# Mutating an antibody Fv against an enterococcal Ltp family lipoprotein

The target is an Ltp family lipoprotein from Enterococcus faecalis, possibly a single domain of it. The site is largely helical, with some loop residues, and mixes aromatic and charged side chains.

Target sequence: MEYTNAKIKAEEYINHSSFSKISLYKQLQYEKFSDEAANFAVENISTNWNKQAVNKAKEYMESMDISKEKLKDQLLYEGFTDSEITYALNNI

Starting Fv: VH: QVQLVQSGAEVKKPGSSVKVSCKASGGSISHDLVSWVRQAPGQGLEWMGGIIPFFDAANYAQKFQGRVTITADESTSTAYMELSSLRSEDTAVYYCARSELSGPFRLAMDVWGQGTMVTVSS VL: QSVLTQPPSVSGAPGQRVTISCTGGNSNIIGGSSVHWYQQLPGAAPKLLIYGNKFRPSGVPDRFSGSQSGTSASLAITGLQADDEADYYCQSRLSKSFNLFFGGGTQLTVL

Predicted starting complex, target first:
């Protein structure tokens, strides 16, 4: 059914790249899943959203000379939650 | 969606500099990687460098380090590439391209400018 | 420097299947990173064809497909058409950085 197919697609994406929950939801909308199916998928996928945030933070800090303030604002822009960002900043 | 429009063709003498602009419309590029890619006649694509305007931070390919400067003006949604000490080998089409920093399109160049021909001749 | 190796040219007859390889000697480039593919028609800017090793942007027909295994990525084109004559580039990044690079490109001829 559409809901199960959305979850399978979300799992394919998360296996290839790091996402915030919101960015994965938006990707499923790009694939033309309904809002209900996209929401079901991101709420029922098994992943560690804190580790996703850590991975993104490390990529920026390893590649560019940026302040933690700008890093925080970028992760917020990418849709990570405040708790995920706090976790990421404490684990880089 | 975001569109990128570049400045017009230029003819330059060896030893001079060129500055090409890339203006975004239809959306923001502040939180994207804006890359500059060149292609000499009959040759492949070469990544020169890129900037994330929000960070005001640029990275450069080693081949161009020291000769290229990439900047952005967020107030005009415009990125710039300046190449100095021009040689005839720098004759090429110069493209700007945009990549998102998140999602599966991450670092894919999904939007391209139309290209700017730069000719370096005596 | 590009560390992605592509064949300089490939050819096929209309209706046939071709593949274009993109081989990195370093698993951090292919095995740990997404590979993107571009089509460049004569006189045009490049166009994103495949992203994230295997996903198609909206509007790209399913006869174009991508795959990745080990230190290699591959673009497959089935049902070859004359309009597929173009240059094809793979692109990745240098290890967890924002330094991008292209393969050398492959010229596809449809005979």
């Amino acid at each position: 059914m559409e809901y199960t197919n959305a979850k399978i697609k979300a799992e394919e994406y998360i296996n290839h790249s790091s996402f915030s929950k919101i960015s994965l939801y938006k990707q499923l909308q790009y694939e033309k899943f309904s809002d209900e199916a996209a929401n079901f998928a991101v709420e029922n996928i098994s992943t560690n959203w804190n580790k996703q945030a850590v991975n993104k933070a490390k990529e920026y800090m390893e590649s560019m000379d940026i302040s933690k303030e700008k890093l925080k604002d970028q992760l917020l822009y990418e849709g990570f939650t405040d708790s995920e960002i706090t976790y990421a900043l404490n684990n880089i | 969606q975001v569109q990128l429009v570049q400045s017009g063709a230029e003819v330059k003498k060896p030893g001079s500099s060129v500055k090409v602009s890339c203006k975004a419309s239809g959306g923001s590029i502040s939180h994207d990687l804006v890359s500059w890619v060149r292609q000499a006649p009959g040759q492949g694509l070469e990544w020169m460098g890129g900037i994330i305007p929000f960070f005001d931070a640029a990275n450069y390919a080693q081949k161009f380090q020291g000769r290229v400067t990439i900047t952005a003006d967020e107030s005009t949604s415009t990125a710039y590439m300046e190449l100095s000490s021009l040689r005839s080998e720098d004759t090429a089409v110069y493209y700007c391209a945009r990549s998102e920093l998140s999602g599966p399109f991450r670092l894919a160049m999904d939007v391209w400018g139309q290209g700017t021909m730069v000719t370096v001749s005596s | 420097q590009s560390v992605l190796t592509q064949p300089p040219s490939v050819s096929g007859a209309p209706g046939q299947r071709v593949t274009i390889s993109c081989t990195g000697g370093n698993s951090n480039i292919i095995g740990g990173s997404s590979v993107h593919w571009y089509q460049q028609l004569p006189g045009a800017a490049p166009k994103l064809l495949i992203y994230g090793n295997k996903f198609r942007p909206s509007g790209v027909p399913d006869r174009f497909s991508g795959s990745q295994s080990g230190t290699s990525a591959s673009l497959a084109i089935t049902g070859l058409q004359a309009d597929d004559e173009a240059d094809y580039y793979c692109q990745s990044r240098l290890s967890k950085s924002f330094n991008l690079f292209f393969g050398g490109g492959t010229q596809l001829t449809v005979l």

Numbering is sequential along each chain. Binder residues carry VH or VL, and all others belong to the target. Every structure and binding outcome here is computed by a prediction model, not measured.

Initially, VH Phe55 and VL Phe98 lie against Tyr60 and Met64, VH Arg106 and VL Arg93 form salt bridges with Glu59, and CDR-H3 reaches across to Tyr13 and Tyr30. Each round mutates the template, the best design so far, and is compared with it.

## 1. VH L101M and VL S58R

With VH L101M in CDR-H3 and VL S58R in CDR-L2, predicted affinity is about the same. Methionine preserves leucine's packing on Tyr60 and backbone hydrogen bond to Lys56. Arginine keeps the backbone bond to Tyr30 and adds packing there, but nears the like-charged Lys32, which may cancel any gain. Neither is kept.

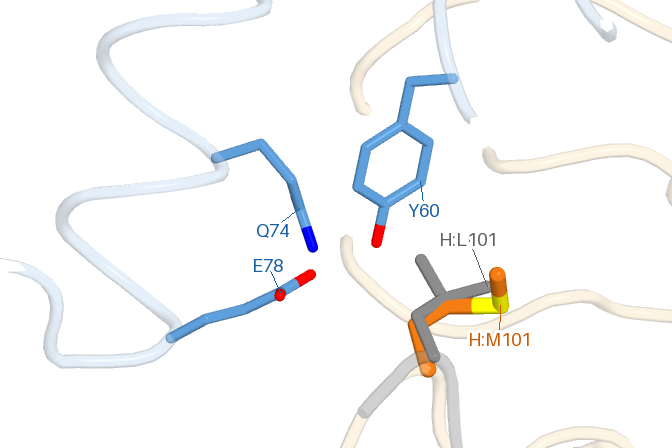
VH L101M near Tyr60, Gln74 and Glu78, with the old side chain gray, the new one orange and target residues blue. Here and below, any dashes link polar atoms that lie close in one sampled model; only those that persist from model to model count as bonds in the text.

## 2. VH F105M

VH F105M, in CDR-H3, performs on a par with the template in silico. Methionine rests against Tyr30 as phenylalanine does, so this contact seems not to need an aromatic ring. The template stands.

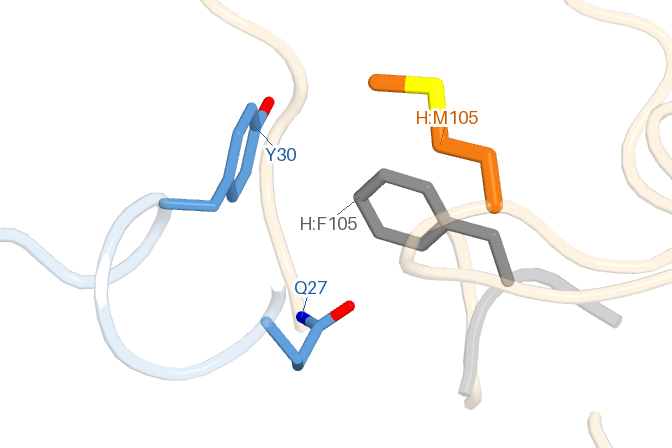
VH F105M beside Gln27 and Tyr30.

## 3. VL K96Y

The CDR-L3 mutation VL K96Y is expected neither to help nor to hurt. Lysine only grazes Glu59, Glu62 and Ser63. Tyrosine gains a backbone hydrogen bond to Ser63, apparently too little to matter, and is dropped.

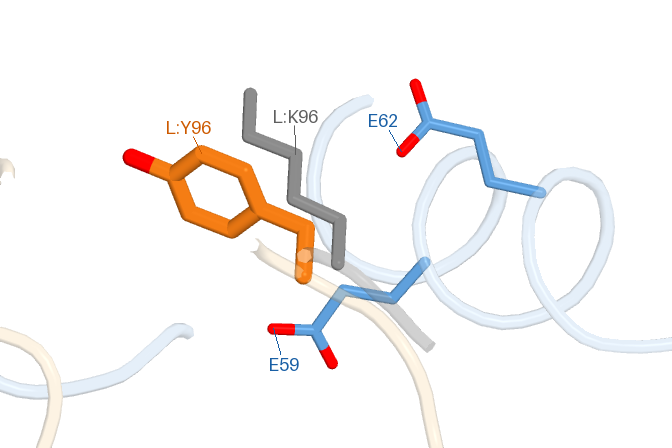
VL K96Y near Glu59 and Glu62.

## 4. VL F55M

VL F55M leaves predicted binding level. This CDR-L2 residue trades phenylalanine's contact with Tyr13 for methionine's with Glu31, plausibly an even exchange. Phenylalanine stays.

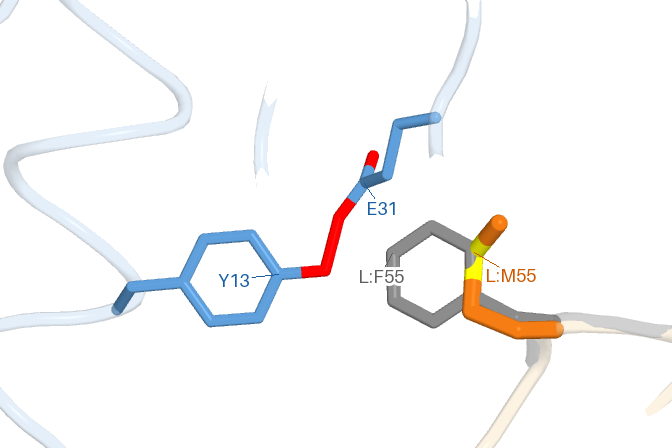
VL F55M with Tyr13 and Glu31, the old binder overlaid on the new pose.

## 5. VL K54E

Reversing a CDR-L2 charge with VL K54E makes little difference in silico. Lysine has no lasting target contact, while glutamate sits near the similarly negative Glu12. New packing, of VH Phe54 on Gln74 and VL Phe55 on Lys9, may offset the repulsion. The template is unchanged.

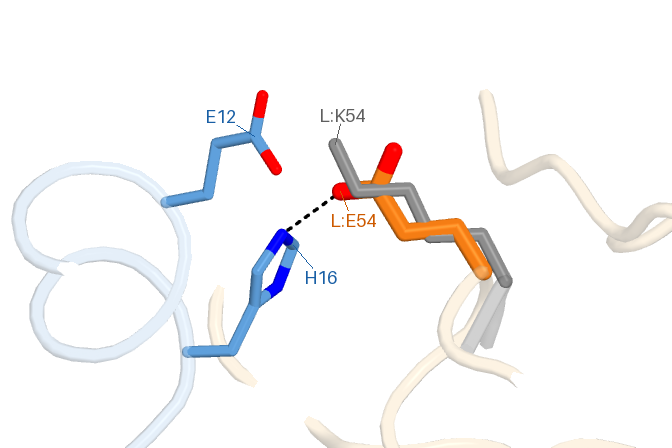
VL K54E near Glu12 and His16.

## 6. VL S97T

By the model, VL S97T is about as likely to bind as the template. Both small CDR-L3 side chains merely brush Ser63. Elsewhere, VH Ile52 meets Tyr60, VL Tyr51 meets Tyr30 and VL Phe98 gains a backbone hydrogen bond to Ser63, without evident benefit. Serine remains.

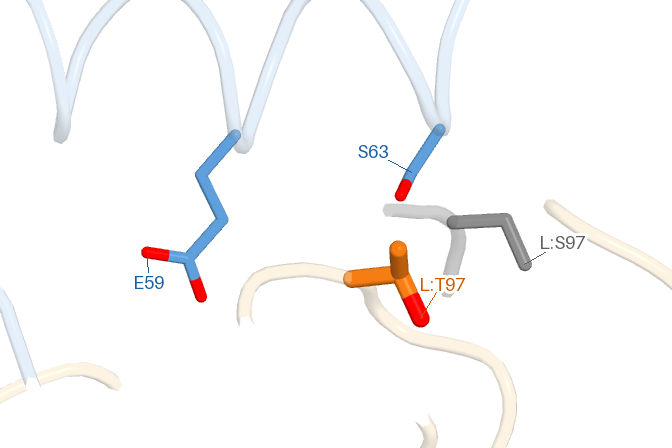
VL S97T near Glu59 and Ser63.

## 7. VL G52A

Predicted affinity holds steady with VL G52A in CDR-L2. Glycine and alanine both skim His16, so the added methyl group seems to fit without contributing. It is not adopted.

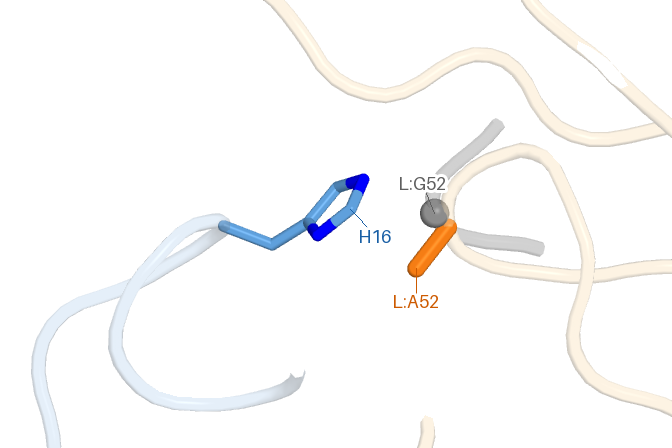
VL G52A beside His16.

## 8. VH F54L and VL N99I

Together, VH F54L and VL N99I are predicted to boost binding. In CDR-H2, leucine loses phenylalanine's backbone hydrogen bond to Lys70 but packs against Gln74 as well as Lys70 and Asp73. VH His31 switches its hydrogen bond from Gln74 to Asp73. In CDR-L3, neither asparagine nor isoleucine holds a target contact.

Leucine may fit this helix face better, although the pairing prevents crediting either mutation. Both enter the template.

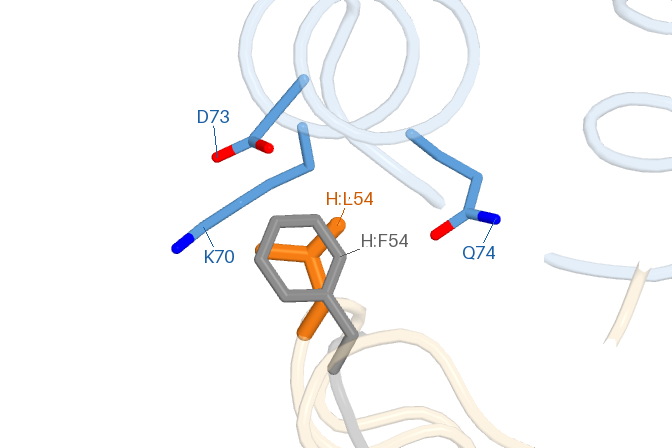
VH F54L against Lys70, Asp73 and Gln74.

## 9. VH F105W

VH F105W roughly matches the new template in silico. Phenylalanine now lacks a stable contact, whereas the larger tryptophan reaches Tyr30, and VL Phe55 shifts from Tyr13 toward Tyr30. As with methionine, touching Tyr30 brings no clear advantage, so phenylalanine is retained.

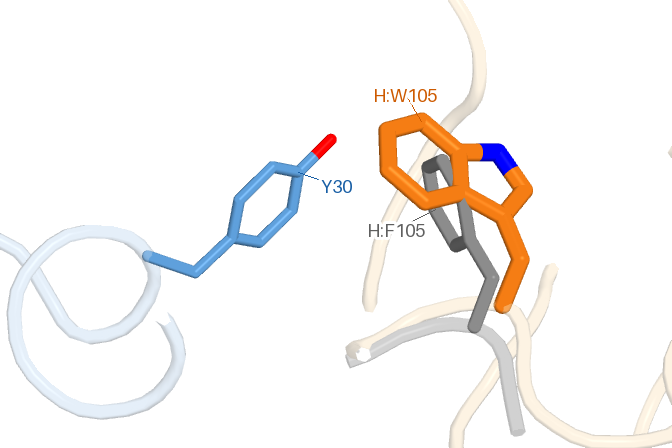
VH F105W beside Tyr30.

## 10. VH L101V and VL R93K

Predicted affinity decreases with VH L101V and VL R93K. The shorter valine gives up the backbone bond to Lys56 and only grazes Tyr60, Gln74 and Glu78. In CDR-L3, lysine keeps arginine's charge but loses its salt bridge to Glu59. The VH His31 bond to Asp73 and VL Phe55 contact with Tyr13 also disappear, though VH Ile52 gains Tyr60. Lost reach at either mutated position could be responsible, and both mutations are discarded.

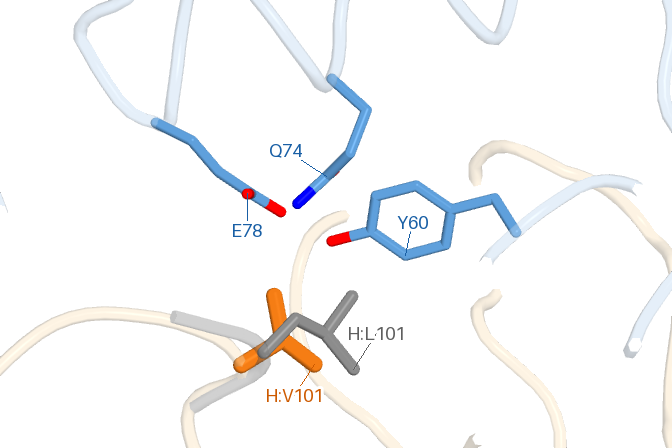
VH L101V near Tyr60, Gln74 and Glu78.

## 11. VL F55Y

VL F55Y has no appreciable effect on predicted binding. Either ring lies against Tyr13 and Glu31, and the added hydroxyl finds no hydrogen-bond partner on the target. The template carries on.

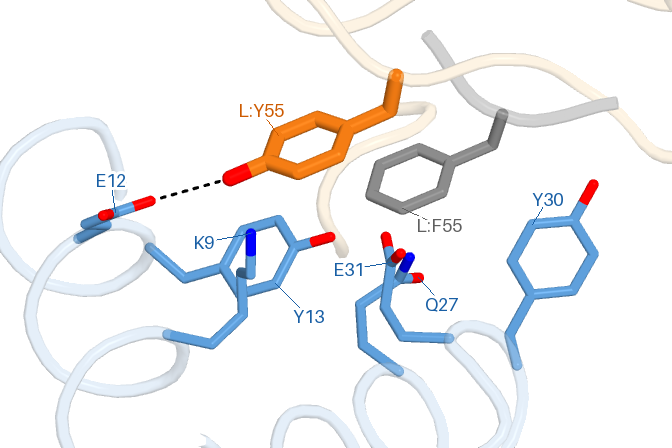
VL F55Y among Lys9, Glu12, Tyr13, Gln27, Tyr30 and Glu31.

## 12. VL G31S

The CDR-L1 mutation VL G31S is neutral in silico. Neither residue consistently touches the target, which probably explains the indifference. Glycine stays.

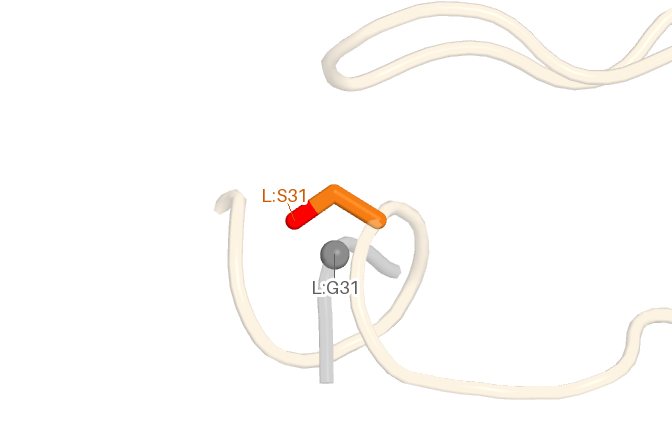
VL G31S, with no target residue close enough to draw.

## 13. VH L54R

VH L54R is expected to hurt binding. Arginine forms a salt bridge with Asp73 but surrenders leucine's packing on Lys70, Asp73 and Gln74, and VH His31 returns its hydrogen bond from Asp73 to Gln74. An exposed ion pair may be worth less than the close fit it replaces. Leucine is kept.

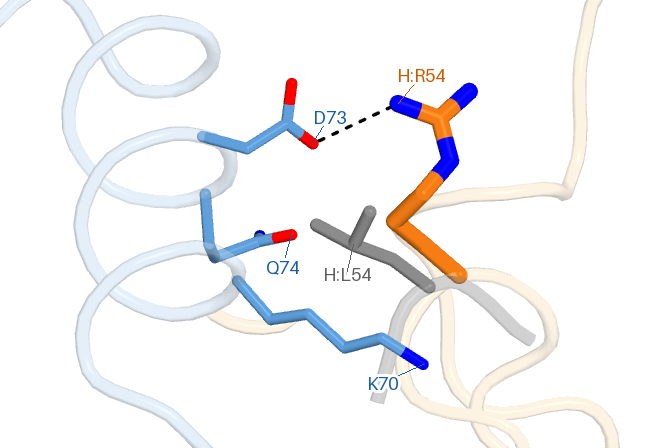
VH L54R near Lys70, Asp73 and Gln74.

## 14. VH L54Y and VH L101Y

VH L54Y with VH L101Y underperforms the template by a wide margin in silico. VH Tyr54 hydrogen-bonds to Asp73 and, through backbone, to Lys70, but retains packing only on Lys70. VH Tyr101 contacts Tyr60 and Met64 and bonds to Ser63, losing the backbone link to Lys56.

Although VL Phe55 gains Glu12, VH Ile52 leaves Met64, VL Arg93 loses Glu59, and VH His31 trades Asp73 for Gln74. The added bulk may displace neighbors, but neither tyrosine can be blamed individually. Both are rejected.

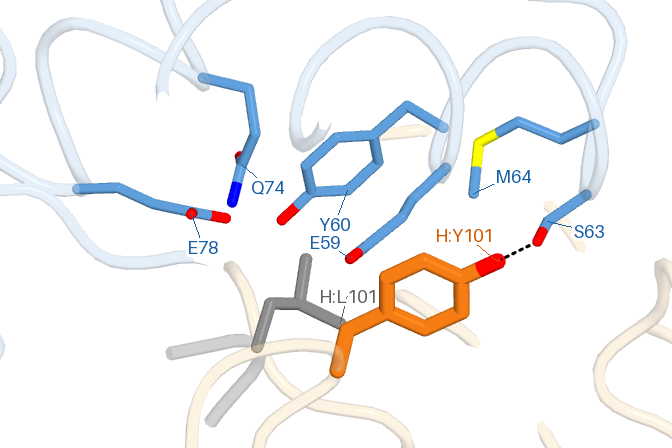
VH L101Y among Glu59, Tyr60, Ser63, Met64, Gln74 and Glu78.

## 15. VH P104A

Predicted affinity increases with VH P104A. In this template proline leans on Tyr30, whereas alanine settles against Tyr13 and Gln27, and VL Lys54 and VL Phe55 both gain contact with Glu12. Removing the proline ring may let CDR-H3 seat more comfortably. This design becomes the template.

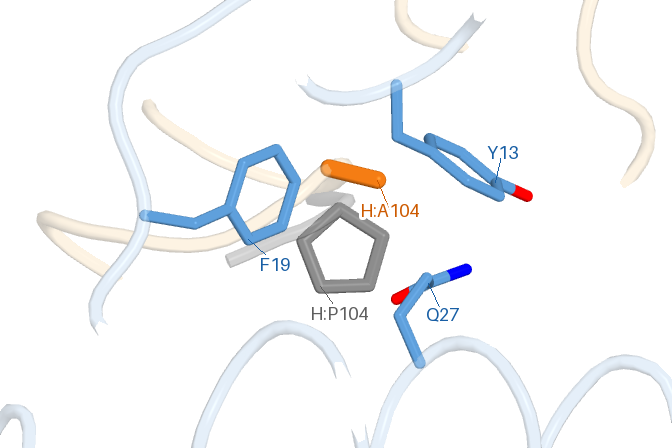
VH P104A with Tyr13, Phe19 and Gln27, the old binder overlaid on the new pose.

## 16. VH R106P

VH R106P makes the Fv less likely to bind, by the model. In CDR-H3, arginine pairs with Glu59 despite the nearby positive Lys56, while proline scarcely reaches Ser17 and Lys56. VH Phe105 moves from Tyr30 to Tyr13, VL Ser34 loses its hydrogen bond to His16, and VL Lys54 leaves Glu12. The missing salt bridge, a distorted loop or both could be the cause. Arginine stays.

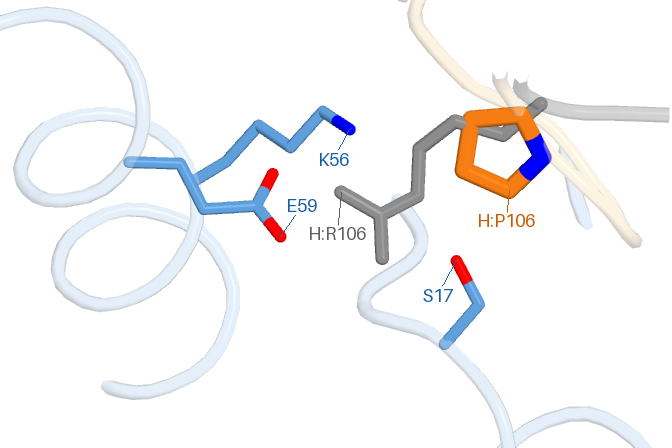
VH R106P near Ser17, Lys56 and Glu59.

## 17. VH E100P

VH E100P outperforms the template in silico. Neither residue maintains a target contact, though VH Ala104 now also touches Phe19. The effect is presumably indirect: proline may steady CDR-H3, or removing a negative charge may suit a site rich in glutamates. The mutation is kept.

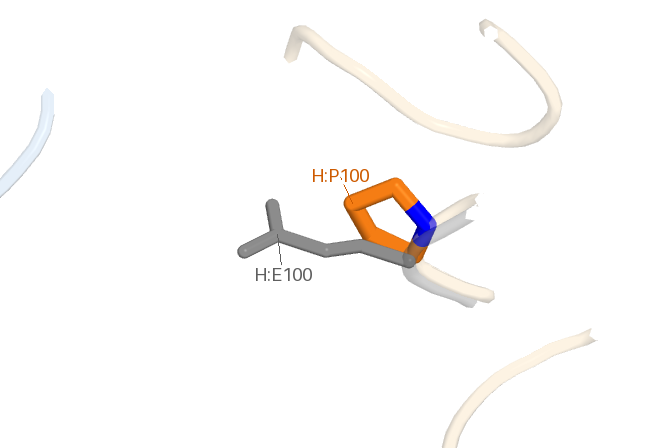
VH E100P, with no target residue close enough to draw.

## The final design

The best design carries VH F54L, VH E100P, VH P104A and VL N99I. It is predicted to bind far better than the starting Fv, and its interface is modelled with confidence.

Final Fv: VH: QVQLVQSGAEVKKPGSSVKVSCKASGGSISHDLVSWVRQAPGQGLEWMGGIIPLFDAANYAQKFQGRVTITADESTSTAYMELSSLRSEDTAVYYCARSPLSGAFRLAMDVWGQGTMVTVSS VL: QSVLTQPPSVSGAPGQRVTISCTGGNSNIIGGSSVHWYQQLPGAAPKLLIYGNKFRPSGVPDRFSGSQSGTSASLAITGLQADDEADYYCQSRLSKSFILFFGGGTQLTVL

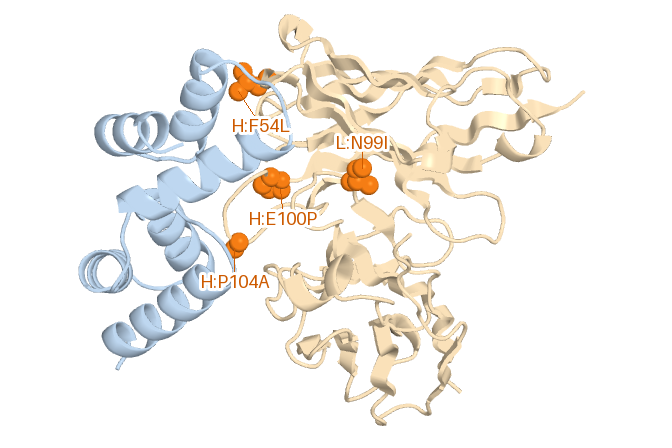
The final complex, with the target pale blue, the binder pale orange and side chains that differ from the start as orange spheres.

## What this target wants from a binder

The predictions favor hydrophobic cover for Tyr60 and Met64, supplied by VH Phe55 and VL Phe98, with VH Leu101 on Tyr60 and VH Ile52 on Met64. These aromatics and the isoleucine are never varied, so their importance is inferred from contacts. Glu59 takes salt bridges from VH Arg106 and VL Arg93, and designs that replace either fare worse in silico.

Against Asp73 and Gln74, the favored arrangement is leucine at VH 54, with VH His31 bonding to Asp73. CDR-H3 does best with proline at VH 100 and a small alanine at VH 104, facing Tyr13, Phe19 and Gln27. VH 105 and VL 55 tolerate several large hydrophobic side chains, and the peripheral VL mutations tested alone change little.

The predictions argue against arginine at VH 54 and proline at VH 106. They also disfavor tyrosines at VH 54 and VH 101 together, and valine at VH 101 combined with lysine at VL 93. On this surface, a new polar contact appears to be a poor trade for established packing.